# A nanobody against Auraticoccus barstar

## The starting interface

The starting design is a 120-residue nanobody (VHH) that sits against a helix and a neighbouring strand of barstar, the ribonuclease (barnase) inhibitor, from Auraticoccus. All structures here are modelled, so every effect on binding is a prediction rather than a measurement.

Target: MSDPASLLEGTDRAAVVRALGAPQEVAEELALVGWTVAWLPPVTDLDAFYAALGEVLGRRHLGANLDALWDVLGDLTAPTVLLWPGWDELAVADPRGTARLLRVLEQRAADPGLAPVATVLL

Starting design: QVQLQESGGGLVQAGGSLRLSCAASGSTLSRFVVGWYRQAPGKEREQVAGITGFNRTKYADSVKGRFTISRDNDTVYLQMNSLKPEDTAVYYCAAIEFSISGIIPSKRYWGQGTQVTVSS

Here is the predicted structure of the unmutated complex.
Amino acid sequence: MSDPASLLEGTDRAAVVRALGAPQEVAEELALVGWTVAWLPPVTDLDAFYAALGEVLGRRHLGANLDALWDVLGDLTAPTVLLWPGWDELAVADPRGTARLLRVLEQRAADPGLAPVATVLL
Amino acid sequence: QVQLQESGGGLVQAGGSLRLSCAASGSTLSRFVVGWYRQAPGKEREQVAGITGFNRTKYADSVKGRFTISRDNDTVYLQMNSLKPEDTAVYYCAAIEFSISGIIPSKRYWGQGTQVTVSS
Repeated sequence: MSDPASLLEGTDRAAVVRALGAPQEVAEELALVGWTVAWLPPVTDLDAFYAALGEVLGRRHLGANLDALWDVLGDLTAPTVLLWPGWDELAVADPRGTARLLRVLEQRAADPGLAPVATVLL
Repeated sequence: QVQLQESGGGLVQAGGSLRLSCAASGSTLSRFVVGWYRQAPGKEREQVAGITGFNRTKYADSVKGRFTISRDNDTVYLQMNSLKPEDTAVYYCAAIEFSISGIIPSKRYWGQGTQVTVSS
């Protein structure tokens, strides 16, 4: 069984990965190896996702759209992991919105010119 | 607010040992990720060792085999053996707080630092 920190260490770049494990243990292992951990709650719609993301990243006026998502992720200057237990609640409620969201996260993770941003789906 | 206090620093001869302690006022460190960091004059602060609330540990390559991080319920320790002059630095304790319902991603608290000087 691969732990989430080991999966992220296996590349020179961040990734979007699915993992198993208690959220507290996963968060602590990621922090131990140097990630800033951003905890996202379970949500059931995109507006709730963007509200939660804005809160966690300290962006009071984060727009609820993919351009705003791209921009806020681009502004991060430290290695950051979005830890998202219960991500599948949004996937069930809005499969297409979730798929577009995850594609943006994967594109951000693959950018070698920016600080690493990874996502761990629990 | 969590306030951290380091203790145990001082002057020691090369080859000697010191034990650093980190304690939190008004709280325990049992559920924190705790790290020891050091900063020598003119250098960037670097992580030396870390320990999770589940006792997973990590060490910088430069101290593996010589330093040991451990904890009891209230206090995190750094046992430093076989000290070298290049270990001379101010040593800082940092604690990382997590909450599943937290407002910010992780909150890092720093101590004031304790000087370790290793003479040759």

Numbering is sequential along each chain and follows no antibody scheme. The nanobody's CDR1 and CDR2 face the helix spanning barstar Gln24 to Val33. In CDR3, Phe98 lies between helix and strand, Pro105 rests on barstar Ala38 and Val56, and Ser106 pairs its backbone with that of barstar Val37. All mutations are in the nanobody, and each variant is built from and compared with the current lead.

## CDR2 on the helix, CDR3 along the strand

G50R puts a long, charged side chain on a CDR2 glycine that only grazes barstar Leu32. For this variant, the predicted strength of binding shrinks sharply. No reliable pose emerges, perhaps because arginine has too little room against the helix.

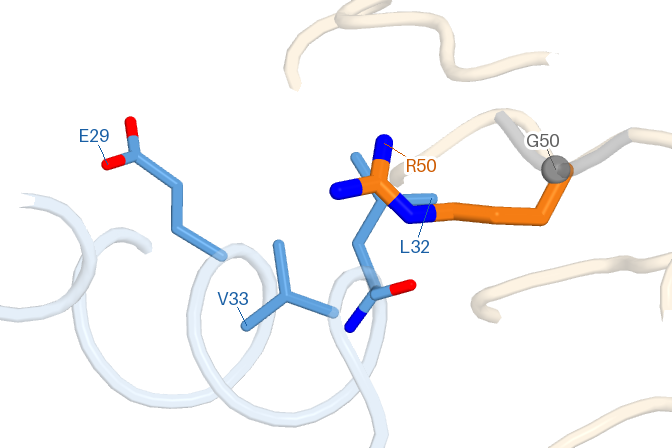
G50R overlaid on the earlier pose near barstar Glu29, Leu32 and Val33, with the old residue gray, the new one orange and the target's residues blue. Here and below, any dashes link polar atoms that lie close in one sampled model; the description keeps to bonds found in a majority of the models.

P105V replaces the CDR3 proline resting on barstar Ala38 and Val56. The variant is predicted to bind more strongly and becomes the current lead. Valine keeps both contacts, while binder Arg108 gains a hydrogen bond to the backbone of barstar Ala31 and binder Lys58 leaves barstar Leu32. Removing the proline ring may let the loop settle while keeping the patch nonpolar.

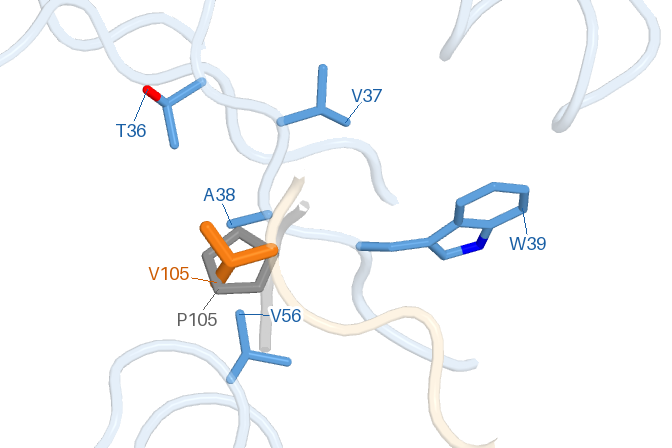
P105V beside barstar Ala38 and Val56.

I103G removes a CDR3 side chain that just brushes barstar Trp39. Per the model, it probably does not alter affinity, and it is not kept. Glycine makes only marginal contact with barstar Trp39 and Val56, while binder Ile100 settles onto that tryptophan. The side chain at 103 seems to contribute little.

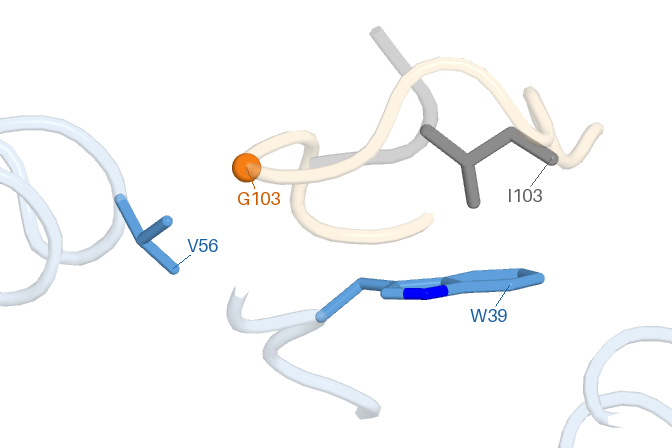
I103G near barstar Trp39 and Val56, with the old binder overlaid on the new pose.

T52S takes a methyl group from the CDR2 threonine lying against barstar Glu28. The sequence containing it is expected to bind far more loosely. The model cannot place it with confidence, so any reason is tentative: threonine's branch may fill space or brace the loop.

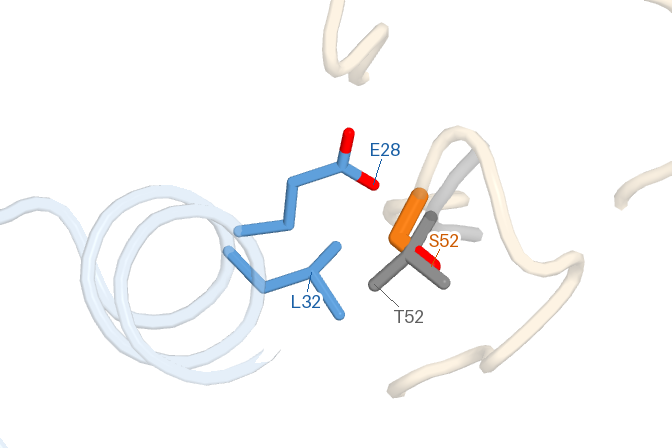
T52S beside barstar Glu28 and Leu32.

V105L lengthens the side chain touching barstar Ala38 and Val56. For this variant, the computed strength of binding persists, and the lead keeps valine. Leucine holds barstar Ala38 but trades Val56 for Thr36, suggesting that the patch accepts more than one aliphatic shape.

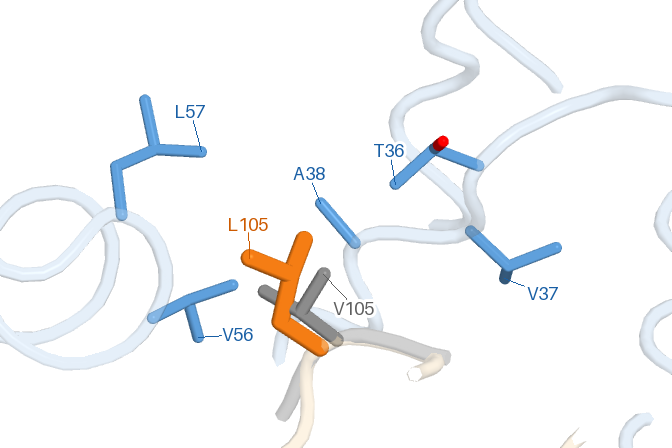
V105L among barstar Thr36, Ala38 and Val56.

V105N offers a polar amide to the same pair, barstar Ala38 and Val56. In the model, this variant probably binds less strongly. Asparagine hydrogen-bonds to the backbone of barstar Val56, but the packing goes, as does binder Arg108's bond to barstar Ala31. The polar contact apparently cannot make up for these losses.

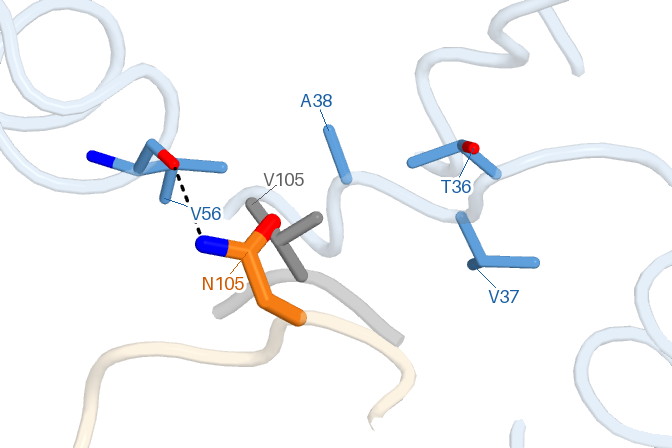
V105N beside barstar Ala38 and Val56.

## Around the acidic helix and its strand-facing side

F98E puts an acid in place of the CDR3 ring that covers barstar Ala27, Glu28, Ala31 and Val37. Per the model, it probably lowers affinity a great deal. There is no dependable pose; a negative charge plausibly clashes with a largely nonpolar site bordered by a glutamate.

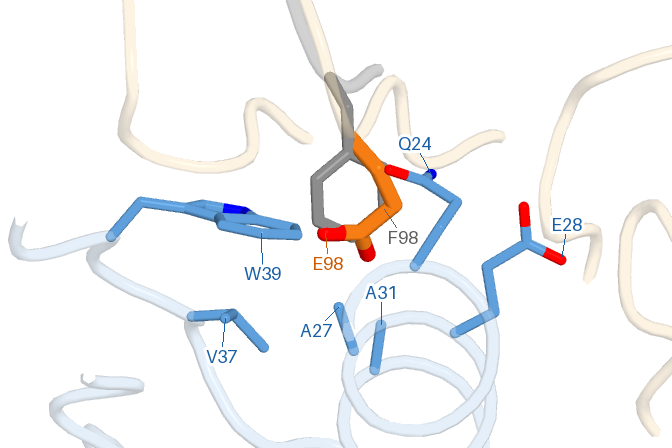
F98E among barstar Ala27, Glu28, Ala31 and Val37.

I103N swaps the isoleucine skimming barstar Trp39 for a polar residue. The sequence containing it is predicted to bind about as tightly and is not carried forward. Asparagine finds no lasting partner, which again suggests a peripheral position.

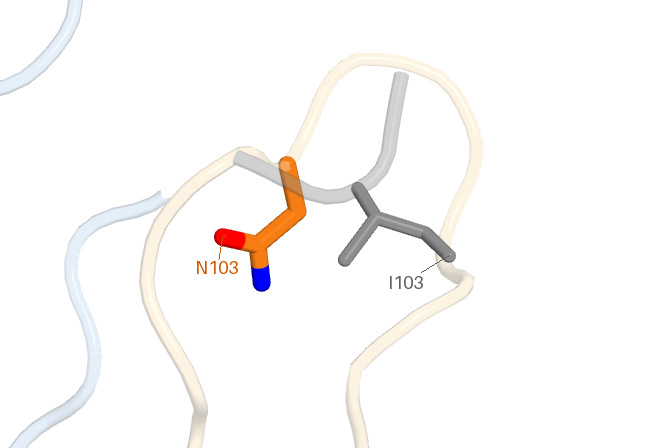
I103N with the old binder overlaid on the new pose and no barstar residue close enough to draw.

R56I replaces the CDR2 arginine that forms a salt bridge with barstar Glu29. For this variant, the modelled strength of binding drops steeply. No convincing complex forms, probably because a hydrocarbon side chain cannot pair with the acid.

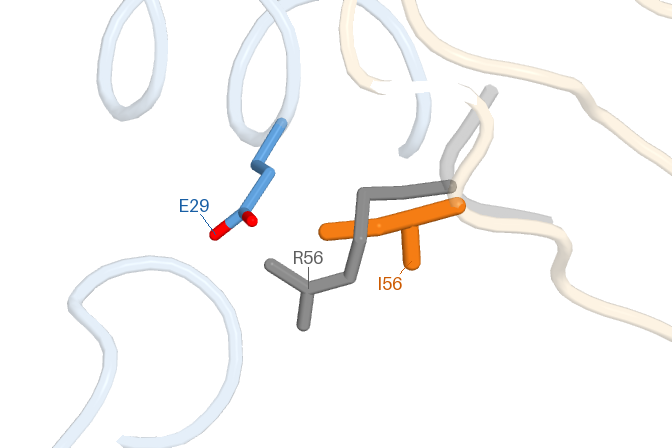
R56I overlaid on the earlier pose beside barstar Glu29.

F98N exchanges the ring over barstar Ala27, Glu28, Ala31 and Val37 for a neutral amide. The variant is expected to bind less strongly. Asn98 hydrogen-bonds through its backbone to barstar Gln24 and also bonds to the backbone of barstar Ala27, but binder Arg108 loses its bond. These new contacts may not repay the cost of burying a polar group.

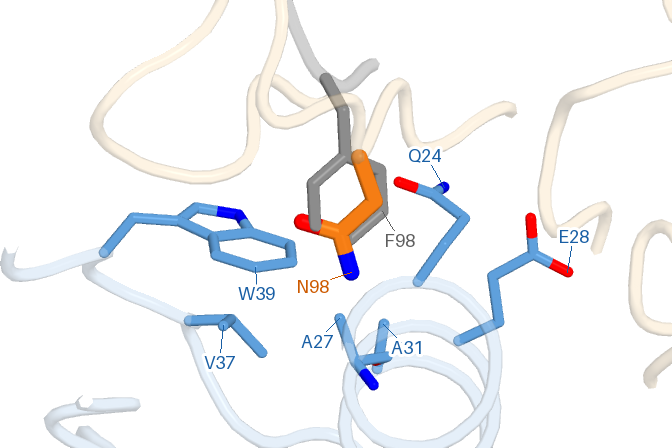
F98N among barstar Gln24, Ala27, Glu28 and Ala31.

R56G deletes the side chain that pairs with barstar Glu29. Per the model, it probably lowers affinity severely, and the pose becomes uncertain. Since glycine and isoleucine fare alike, the missing salt bridge is a likelier cause than side-chain size.

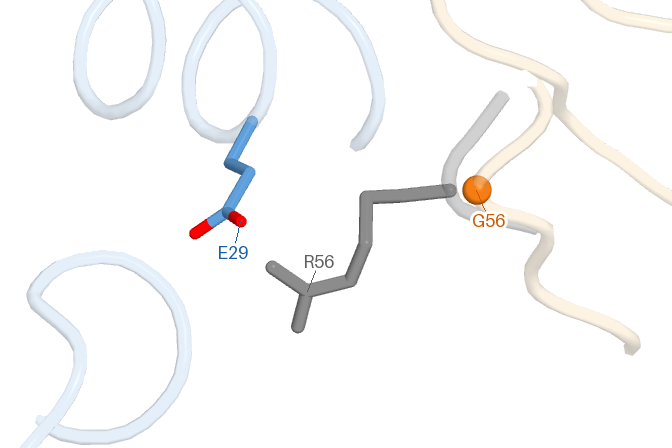
R56G overlaid on the earlier pose beside barstar Glu29.

R108V shortens the CDR3 residue that hydrogen-bonds to the backbone of barstar Ala31. The sequence containing it is computed to bind more loosely. Its placement is unclear, but valine's side chain cannot donate that bond, which may explain the decline.

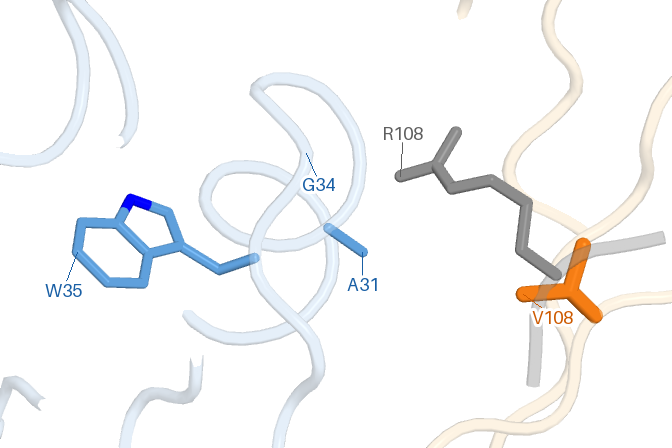
R108V near barstar Ala31, Gly34 and Trp35.

F98A leaves only a methyl where the ring meets barstar Ala27, Glu28, Ala31 and Val37. For this variant, the predicted strength of binding grows, and P105V/F98A becomes the current lead. The Ala98 backbone hydrogen-bonds to barstar Trp39, binder Ile100 leans on the same tryptophan, and binder Lys58 returns to barstar Leu32. A small nonpolar residue may let CDR3 sit closer without burying an acid or amide.

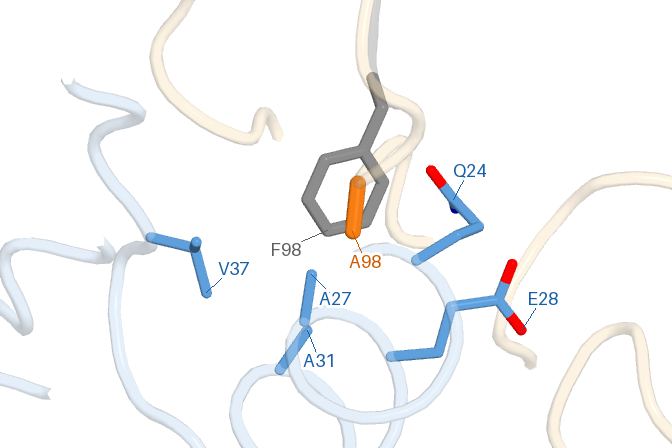
F98A among barstar Ala27, Glu28, Ala31 and Val37.

G53S adds a hydroxyl side chain to the CDR2 glycine whose backbone bonds to barstar Glu28. In the model, the variant probably binds much more strongly, and the mutation joins the current lead. Serine keeps the backbone bond and adds its own to the same glutamate, the likely source of the gain. Binder Phe54 shifts from barstar Gln24 to Glu29, and binder Lys58 picks up barstar Val33.

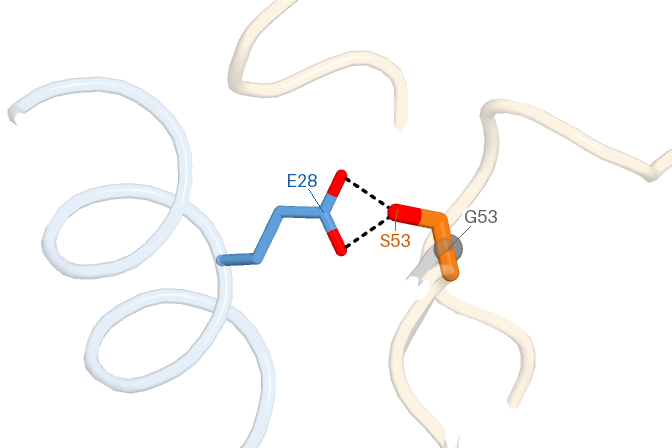
G53S beside barstar Glu28.

## The CDR3 tip and the CDR2 rim

I104S replaces an isoleucine that touches barstar Glu55 and Val56 and pairs backbones with barstar Trp39. Per the model, it probably leaves affinity unchanged, and it is not kept. Serine retains the backbone pairing but loses the packing. New contacts may compensate: the binder Ile100 backbone bonds to barstar Trp39, and binder Ile103 reaches barstar Pro41 and Ala52.

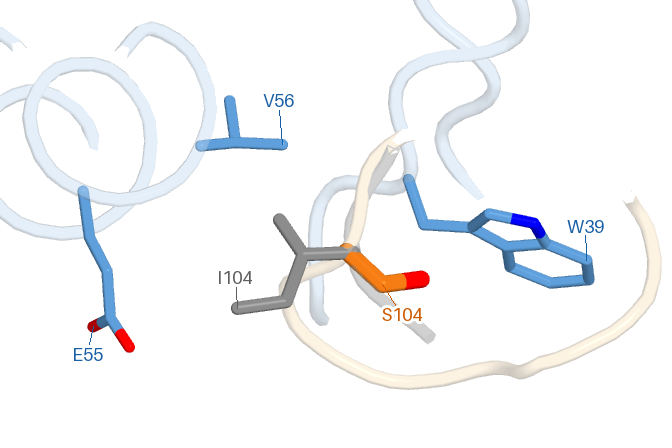
I104S beside barstar Trp39, Glu55 and Val56.

G102R places arginine at a CDR3 position with no persistent target contact. The sequence containing it is predicted to bind with much the same tightness, so the lead stands. The backbones of binder Ala98 and Ile100 gain bonds to barstar Gln24, but the arginine finds no steady partner and presumably faces solvent.

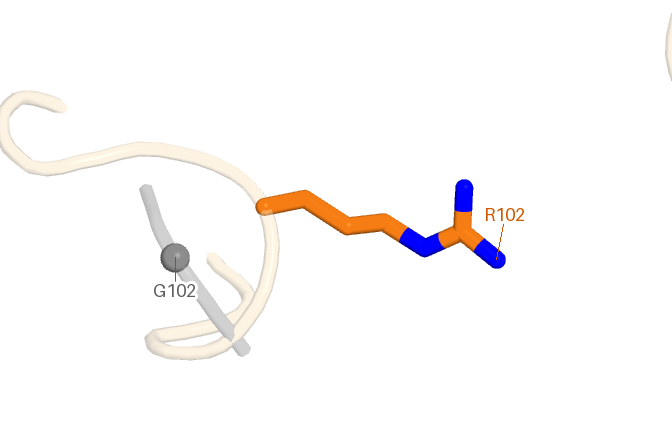
G102R, with no barstar residue close enough to draw.

R56N substitutes a neutral amide for the arginine bridging to barstar Glu29. For this variant, the expected strength of binding shrinks. Asparagine still hydrogen-bonds to that glutamate, while binder Phe54 moves off it and back to barstar Gln24, which also bonds to the backbones of binder Ala98 and Ile100. A neutral bond seems only a partial substitute for the charge pair.

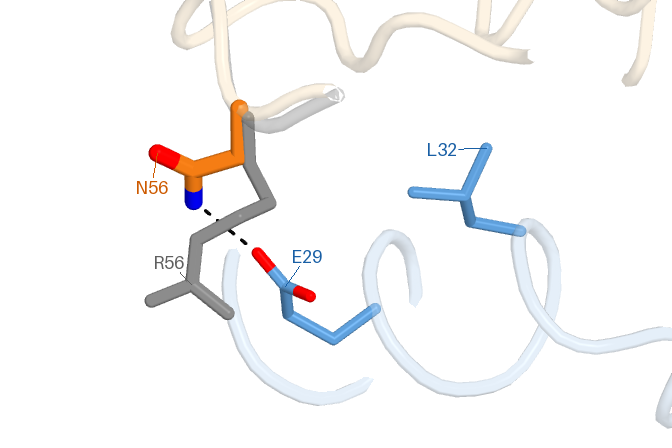
R56N near barstar Glu29 and Leu32.

## The whole interface

The best design is G53S/F98A/P105V. It is predicted to bind far more strongly than the starting design, with a confidently modelled interface.

Final design: QVQLQESGGGLVQAGGSLRLSCAASGSTLSRFVVGWYRQAPGKEREQVAGITSFNRTKYADSVKGRFTISRDNDTVYLQMNSLKPEDTAVYYCAAIEASISGIIVSKRYWGQGTQVTVSS

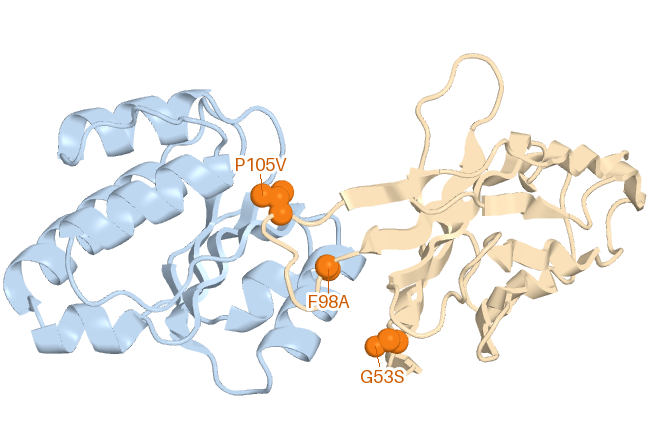
The final complex, with barstar pale blue, the nanobody pale orange and the G53S/F98A/P105V side chains as orange spheres.

On barstar's acidic helix, the predictions favor hydrogen-bond donors and a well-placed positive charge: binder Ser53 for barstar Glu28, and binder Arg56 for barstar Glu29. Beside them, binder Val33, Thr52 and Lys58 cover barstar Leu32. The predictions argue against replacing Arg56, trimming Thr52 to serine or introducing arginine at binder position 50.

Along the strand, they favor a CDR3 that pairs backbones with the target, binder 104 with barstar Trp39 and binder 106 with barstar Val37. Within that loop, alanine does best at 98, valine or leucine suits 105, and Arg108 reaches the backbone of barstar Ala31. Positions 102 to 104 tolerate the mutations tried, whereas glutamate or asparagine at 98, asparagine at 105 and valine at 108 are best avoided.